Biochemist: How can an antibody grip a largely helical surface where charged and amide side chains sit beside a hydrophobic patch? That is the problem posed by this stress responsive A/B barrel domain protein from Planctomycetota.

The target sequence is: MPLHHNVFFSLKDDSPEKIESLLGAIDKYLTHHDGVLHCSGGKLVSDLARPVNDHDFQVGLNVIFETREQHDVYQTAERHLQFINEQKENWDKVRVFDYQS

The starting antibody Fv is: VH: QVQLVESGGGVVRPGRSLRLSCAASGFTLSEYMFNWVRQAPGKGLEWVAYISSDGEFQYYRDSVKGRFTISRDDSKNTLYLQMNSLRTEDTAVYYCARGSSKTSSKSLSVSTLGVWGLGTTVTVSS VL: DIVMTQSPLSLSVTPGEPASISCRSSQSLDEYFSYNLVDWYLQKPGHSPQLLIYLASKRFSGVPDRFSGSGSGTEYTLKISRVEAEDVGVYYCMQNHLFRITFGQGTKLEIK

Co-folded model of the target and the binder:
């Protein structure tokens, strides 16, 4: 059963340069792991603003794994931890929503 | 058959330099990340340095930063630790330790030091 | 750096009896973006360290099932259900939060 790993980053410094840095790091570190069916990062679409739209983030990350096991290996993989080490000082809040389909 | 063998230890005076080597056999060095760990006489284990599997990243304990350089030569299947400006507190047995494979199918975790060398002794004394 | 504090520092055990070693981290190791990257190592007298337990609770290949690990947050434990003579040596916990590895002080296990 594929696992859908969704992460929403709120940044301490949300300047365009820092947003692009996080998006670049997602592309550099997170896109080449075994069992990843999909990996993308993107900016908040701020003009989609119904009351149910949550705007308390700047960058969204979506990763889909073939299996739960491949997600678990990803979490401790070298490049995933390099991503965290490079970027975490600018993270104000990180919300994670995992579900299976 | 998997083995790590350190060499290059010796007795030197403070301020001098040594280069440690760690020769790998039974596996391909370029697939793995590595650490150097040291142990002063009668003391516990102390992490020294890390190098990533692709060689892009090196991290050091604060007390050796700027003095020690970890490197790898994958064509010679050998890991190195260049130690400059040696101090008496650098006296220890130095181990190289193999970390995780760069491929996630072979990876246990980034911190897992599953293969250790025999160690080489560095003594810094006046 | 995250300090790992082991307890006890020395342990004398009758063969066949259980032993327990604890390790406390100066900050939580499981609250953010990494799993419990806590390992346990045994250094037998005159030998290099050897891995016993990784990810707090997983036994490394070839490690007897009398060794087990547990814990989360700031508290981690290695248990030996029945101590044998070959278990003599110094046990170290280790953490790797974002490549900044630190070891506990070590626990010397002896047979009495």
């Amino acid at each position: 059963m594929p696992l859908h790993h969704n992460v929403f980053f709120s940044l301490k410094d949300d300047s365009p340069e820092k947003i692009e840095s996080l998006l670049g790091a997602i592309d550099k570190y997170l896109t080449h792991h075994d069992g990843v069916l999909h990996c993308s990062g993107g900016k908040l679409v701020s003009d989609l603003a119904r009351p149910v739209n949550d705007h308390d983030f700047q960058v969204g990350l979506n990763v889909i794994f073939e299996t739960r096991e491949q997600h678990d290996v990803y979490q401790t993989a070298e490049r995933h931890l390099q991503f965290i080490n490079e970027q975490k000082e600018n993270w104000d809040k990180v919300r994670v929503f995992d579900y299976q389909s | 058959q998997v083995q790590l063998v350190e060499s290059g230890g010796g007795v030197v005076r403070p301020g001098r330099s040594l280069r440690l080597s760690c020769a790998a056999s039974g596996f391909t060095l370029s697939e793995y990340m590595f650490n150097w760990v040291r142990q002063a006489p009668g003391k516990g284990l102390e992490w020294v340095a890390y190098i990533s599997s692709d060689g892009e990243f090196q991290y050091y304990r604060d007390s050796v930063k700027g003095r020690f350089t970890i490197s790898r030569d994958d064509s010679k299947n050998t890991l190195y630790l260049q130690m400059n400006s040696l101090r008496t507190e650098d006296t220890a047995v130095y181990y190289c330790a193999r970390g995780s494979s760069k491929t996630s199918s072979k990876s246990l975790s980034v911190s897992t030091l599953g293969v250790w060398g025999l160690g080489t002794t560095v003594t810094v004394s006046s | 750096d995250i300090v790992m504090t082991q307890s006890p520092l020395s342990l004398s055990v009758t063969p066949g009896e259980p032993a327990s070693i604890s390790c406390r981290s100066s900050q939580s190791l499981d609250e953010y973006f990494s799993y419990n990257l806590v390992d346990w190592y045994l250094q037998k007298p005159g030998h290099s360290p050897q891995l016993l337990i990784y990810l707090a609770s997983k036994r490394f290949s070839g490690v007897p099932d009398r060794f087990s690990g547990s814990g989360s947050g700031t508290e981690y434990t290695l248990k030996i259900s029945r101590v044998e003579a070959e278990d003599v040596g110094v046990y170290y916990c280790m953490q790797n939060h974002l490549f900044r590895i630190t070891f506990g002080q070590g626990t010397k296990l002896e047979i009495k």

Structural biologist: It has to cover the nonpolar groups while giving the polar ones partners. All structures and binding effects here are computed predictions, not experimental measurements. Antibody residues carry VH or VL, and the others belong to the target. Numbering is sequential along each chain. Each variant is built on and compared with the baseline, the best design so far.

Biochemist: Take VL F33→N with VL F99→S. The first phenylalanine, in CDR-L1, lies against I84, W91 and V94; the second, in CDR-L3, against L81, Q82 and N85. What happens?

Structural biologist: The variant ranks far worse, and no reliable pose emerges. Small polar side chains probably cover the hydrophobic patch poorly, though the two effects cannot be separated.

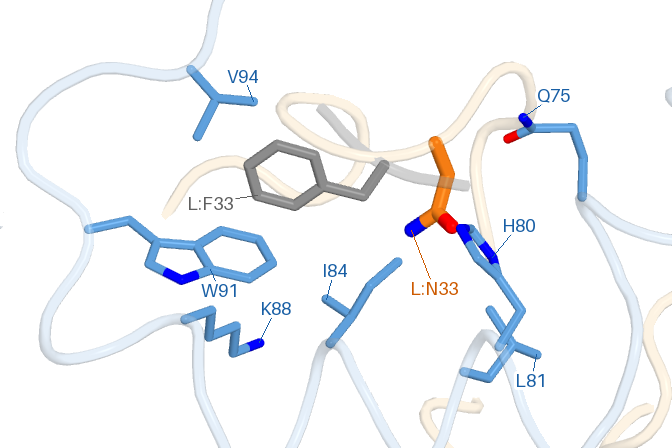
VL F33→N near I84, W91 and V94, with the old side chain gray, the new one orange and target residues blue. Each close-up shows one of several predicted models, with close polar atoms joined by dashes; only those that persist from model to model count as bonds in the text.

Biochemist: What about VH Y59→F with VH S104→E? The CDR-H2 tyrosine hydrogen-bonds to Q82 and N85, while the CDR-H3 serine grazes V73.

Structural biologist: The predicted effect is negative. Phenylalanine lacks the hydroxyl and glutamate adds a charge, but the placement is too uncertain to show which matters.

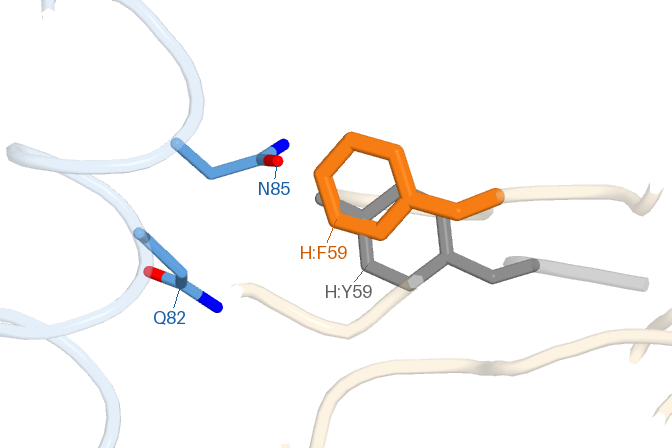
VH Y59→F beside target Q82 and N85.

Biochemist: VL L98, in CDR-L3, rests against I84, N85 and K88. How does VL L98→E fare?

Structural biologist: It ranks lower. The glutamate forms a salt bridge with K88, but the leucine's packing is gone. An ion pair competing with water probably cannot repay that loss.

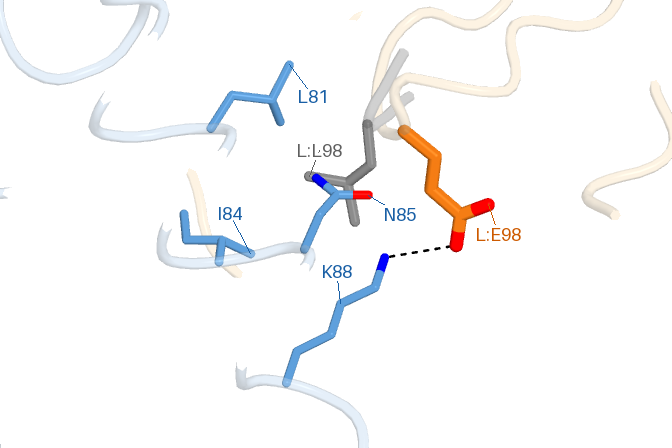
VL L98→E among target L81, I84, N85 and K88.

Biochemist: In CDR-H3, VH S104 and VH S109 only brush V73 and T76, respectively. What do VH S104→R and VH S109→G do?

Structural biologist: The ranking is essentially unchanged, so neither is kept. The arginine reaches H33, D34, V73, Y74 and A77 and hydrogen-bonds to the backbones of D34 and Q70, while the glycine still skims T76. Immobilizing and desolvating arginine may cost as much as those contacts return, or the glycine may offset a gain.

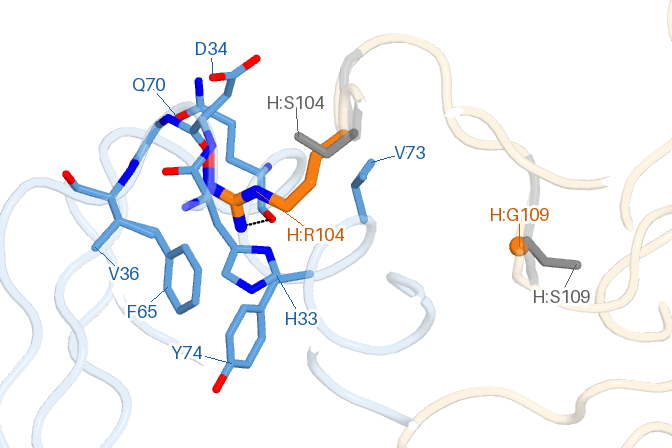
VH S104→R and VH S109→G, with target residues including H33, D34, Q70, V73 and Y74.

Biochemist: And VH Y50→W with VH L108→K? The tyrosine, in CDR-H2, hydrogen-bonds to E78 and Q82; the leucine, in CDR-H3, scarcely meets T76.

Structural biologist: That is a much poorer predicted binder, with no dependable pose. Tryptophan is bulkier and lacks the hydroxyl, so it may disturb the fit around E78, although the lysine could also contribute.

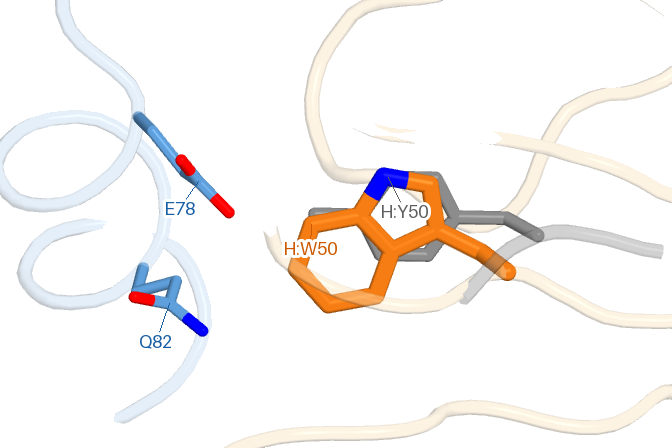
VH Y50→W near target E78 and Q82.

Biochemist: Consider VH D54→E with VL F99→H. The CDR-H2 aspartate makes a salt bridge with R79, and the phenylalanine covers L81, Q82 and N85.

Structural biologist: Together they are predicted to weaken binding greatly, and the antibody's position becomes uncertain. Glutamate keeps the charge but changes its reach, while histidine keeps a ring but is more polar. Either could spoil a close fit.

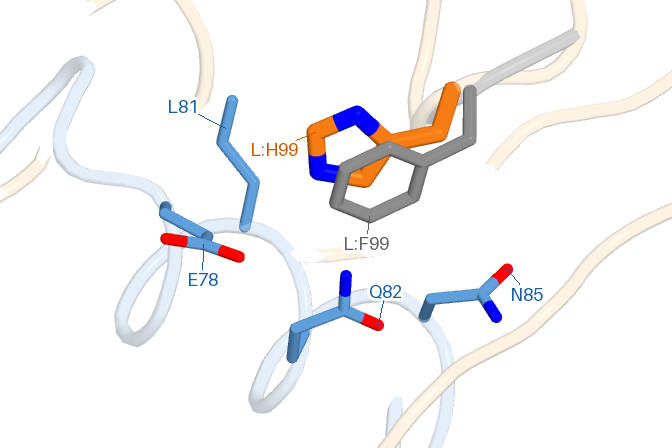
VL F99→H with target E78, L81, Q82 and N85.

Biochemist: What follows from VH Y59→V and VL F33→R, at the tyrosine bonding to Q82 and N85 and the ring against I84, W91 and V94?

Structural biologist: This variant ranks far lower and has no trustworthy pose. A charge facing the hydrophobic patch is a plausible cause, as is the much shorter valine.

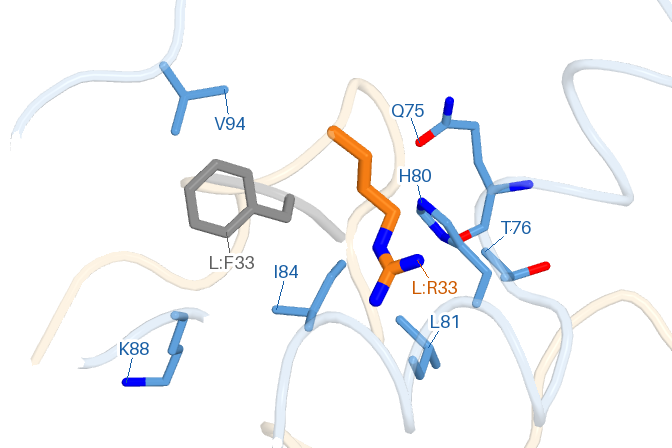
VL F33→R near target L81, I84, K88 and V94, with the variant laid onto the earlier design's pose.

Biochemist: How about VH S52→T with VH S53→P in CDR-H2? The first serine lightly touches E78 and Q82; the second hydrogen-bonds to E78 through both backbone and side chain.

Structural biologist: The predicted effect is strongly negative, so the starting design remains the baseline. The new contacts are unresolved. Proline has neither a backbone NH nor a hydroxyl to offer E78, which is a likely explanation, though threonine might also crowd the loop.

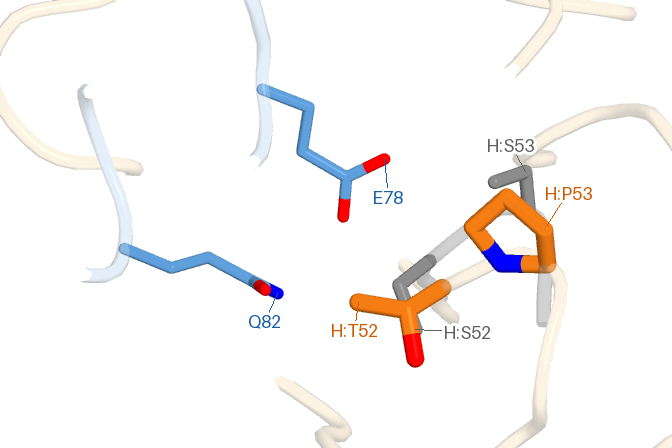
VH S52→T and VH S53→P beside target E78 and Q82.

Biochemist: Take VH K102→N with VL F33→L. The CDR-H3 lysine grazes E78, and the phenylalanine sits against I84, W91 and V94.

Structural biologist: The pair ranks better and becomes the baseline. The asparagine makes no steady target contact, while the leucine settles against L81 and I84. Nearby, VL S34 gains a hydrogen bond to Q75, and VL Y35 gains packing and a hydrogen bond with D72. A smaller hydrophobic residue may let CDR-L1 seat more closely, but neither replacement can take the credit alone.

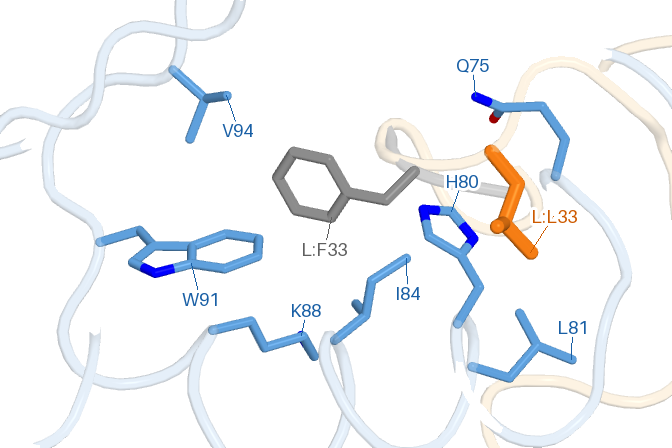
VL F33→L among target Q75, L81, I84, W91 and V94.

Biochemist: What of VH S53→T with VH S107→P? The former serine bonds to E78; the latter, in CDR-H3, just reaches V73.

Structural biologist: This is a better predicted binder, and both replacements carry forward. Threonine preserves the backbone and side-chain bonds to E78, and proline lies against D72 and V73. Backbone hydrogen bonds appear from VH L108 to T76 and from VL S34 to Q75, although VL Y35 loses its bond to D72. Proline may steady a useful loop shape, with threonine's share unknown.

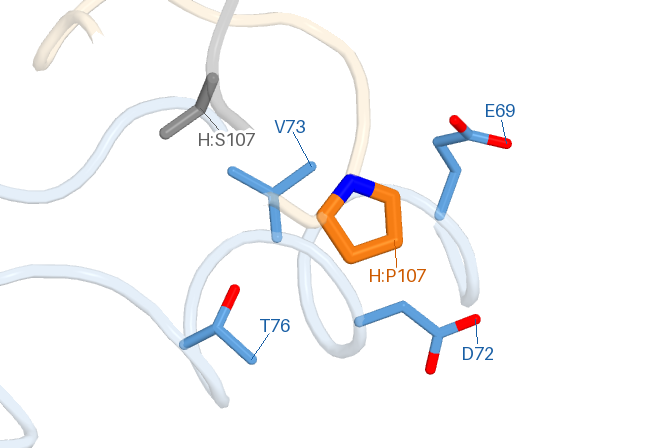
VH S107→P near target D72, V73 and T76, with the old binder laid onto the new pose.

Biochemist: In this baseline, VH V110 of CDR-H3 leans on E78. What does VH V110→P do?

Structural biologist: It is predicted to strengthen binding and joins the baseline. Proline contacts both E78 and L81. Meanwhile, VH Y59 loses its hydrogen bonds to Q82 and N85, and VL F99 loses contact with N85. The ring's fit and rigidity seem to outweigh those losses.

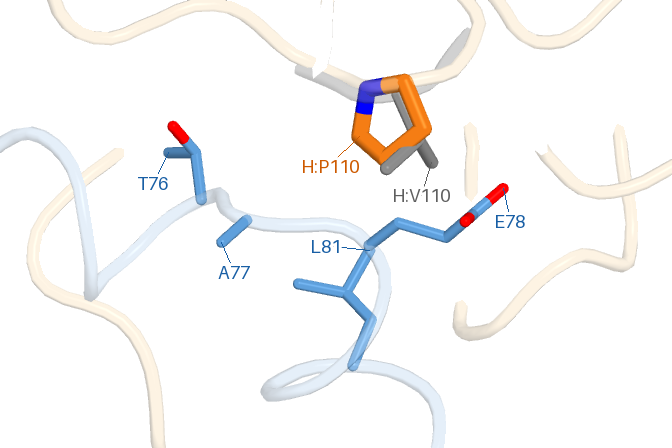
VH V110→P with target T76, A77, E78 and L81.

Biochemist: Suppose VH P110→V comes with VL L98→N. The proline touches E78 and L81, and the leucine I84, N85 and K88.

Structural biologist: That ranks worse, so the baseline stands. Valine retains both contacts, but asparagine hardly reaches N85 and K88. VH Y50 and VH Y59 regain bonds to Q82, and VL F99 meets N85 again, without rescuing the variant. Given the single replacements at these positions, both lost rigidity and lost leucine packing probably contribute.

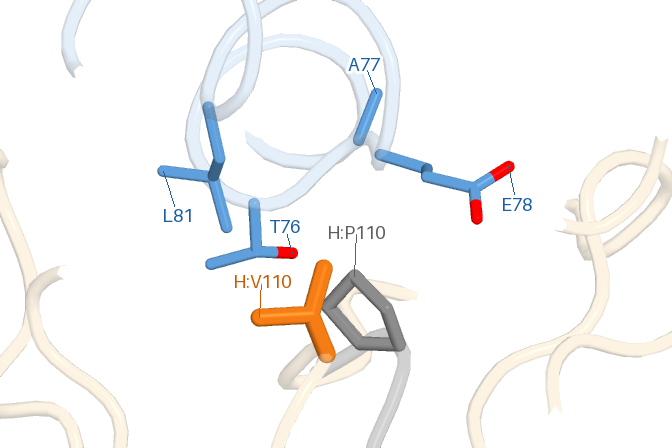
VH P110→V with target T76, A77, E78 and L81.

Biochemist: And VH S104→M with VL Y32→Q? The serine brushes V73, while this CDR-L1 tyrosine now covers I84, K88, W91 and V94.

Structural biologist: The result is a poorer predicted binder. Methionine reaches D34, but glutamine only grazes K88, and VL L33 leaves L81 and I84. VH F57 trades Y29 for E78, and VH Y59 recovers its bonds to Q82 and N85. Uncovering the hydrophobic patch is the likelier cause, though it is not isolated.

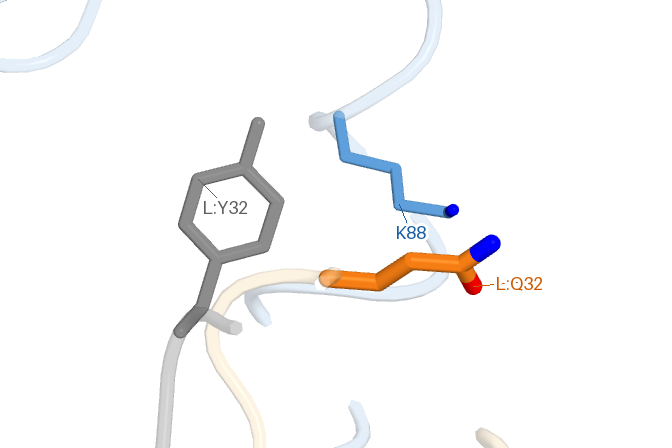
VL Y32→Q near target K88, with the old binder laid onto the new pose.

Biochemist: What about VH S52→R with VH K106→L? The serine has only glancing contact with E78 and Q82, as does the CDR-H3 lysine with V73.

Structural biologist: The variant ranks far lower. Leucine remains at the fringe of V73. Arginine presses against E78, forms a salt bridge with it and hydrogen-bonds to Q82. However, E78 loses its backbone bond from VH T53 and its packing with VH M33, and VH F57 leaves Y29. The long side chain may be displacing its neighbours.

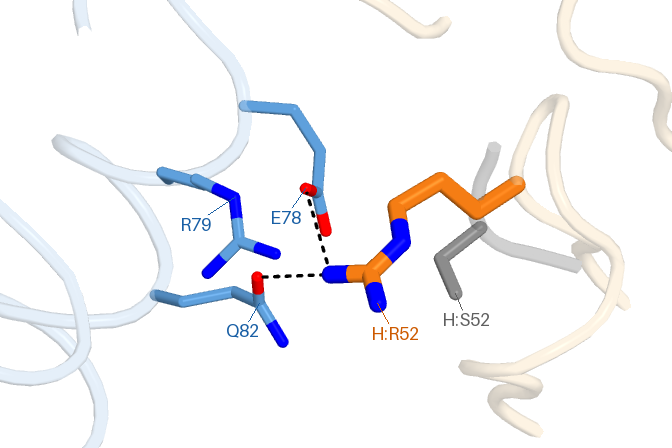
VH S52→R beside target E78, R79 and Q82.

Biochemist: And VH S52→R alone, from the same serine at the edge of E78 and Q82?

Structural biologist: Its predicted effect is strongly negative too, so this replacement suffices for a large drop. Arginine makes the same new contacts, while VH T53 again loses its backbone bond to E78 and VH F57 its contact with Y29. The position apparently lacks room for so large a residue, even with a complementary charge.

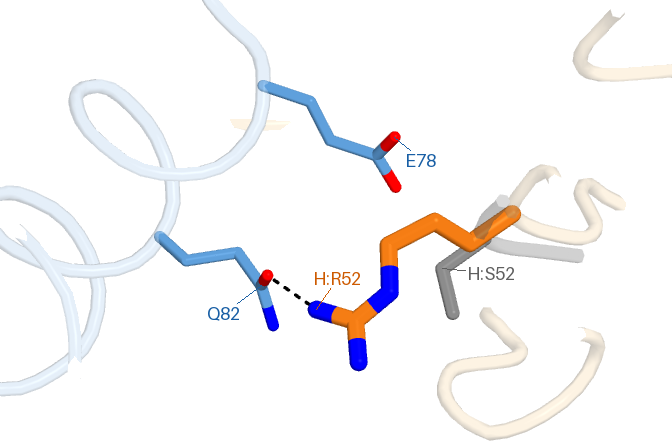
VH S52→R with target E78 and Q82.

Biochemist: Consider VH S105→T with VL S34→G. The CDR-H3 serine skims V73; the CDR-L1 serine rests on Q75 and makes backbone and side-chain hydrogen bonds with it.

Structural biologist: The predicted effect is about neutral, and the baseline stays. Threonine still skims V73, and glycine keeps only faint contact with Q75. The contacts do not explain why losing those bonds costs so little.

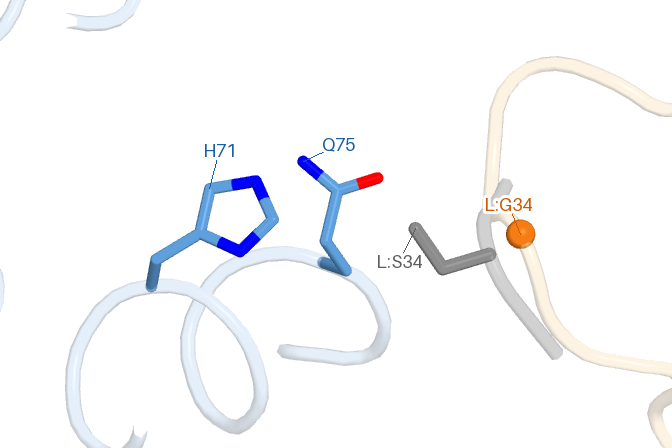
VL S34→G near target H71 and Q75.

Biochemist: Which design is best overall?

Structural biologist: The one carrying VH S53→T, VH K102→N, VH S107→P, VH V110→P and VL F33→L. It ranks far higher than the start, and its interface is confidently predicted.

Its sequence is: VH: QVQLVESGGGVVRPGRSLRLSCAASGFTLSEYMFNWVRQAPGKGLEWVAYISTDGEFQYYRDSVKGRFTISRDDSKNTLYLQMNSLRTEDTAVYYCARGSSNTSSKPLSPSTLGVWGLGTTVTVSS VL: DIVMTQSPLSLSVTPGEPASISCRSSQSLDEYLSYNLVDWYLQKPGHSPQLLIYLASKRFSGVPDRFSGSGSGTEYTLKISRVEAEDVGVYYCMQNHLFRITFGQGTKLEIK

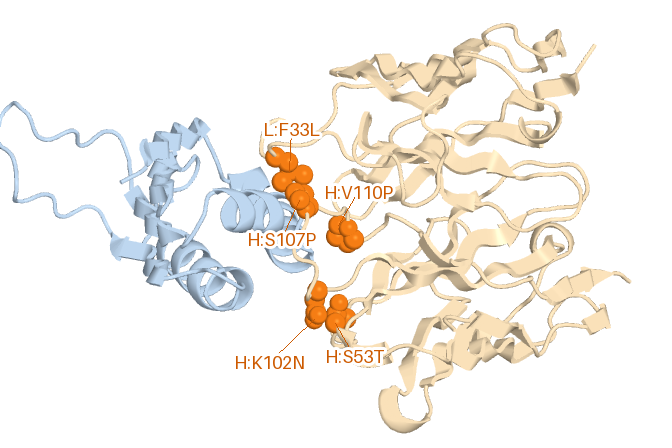
The whole final complex, with the target pale blue, the binder pale orange and side chains that differ from the start as orange spheres.

Biochemist: So what does this target want from a binder?

Structural biologist: Around E78, the predictions favor neutral hydrogen-bond donors: the hydroxyl of VH Y50 and both the hydroxyl and backbone NH of VH T53, with VH M33 packing alongside and a small residue at VH 52. Acidic VH D54 and VH E56 pair with R79 and K28, while aromatic VH F57 covers Y29 and Q82.

In CDR-H3, they favor proline at VH 110 against E78 and L81, the only gain traced to a single replacement. Proline probably also suits VH 107, next to the backbone bond from VH L108 to T76.

Across L81, I84, W91 and V94, they favor aromatic or aliphatic cover from VL Y32, VL L33, VL L98 and VL F99, with VL Y35 extending the interface to D72, Q75 and T76.

They argue against charged or small polar residues over that patch, arginine at VH 52 and, less certainly, proline at VH 53 or tryptophan at VH 50. Here, a new salt bridge that sacrifices existing packing or backbone hydrogen bonding gives a poorer predicted binder.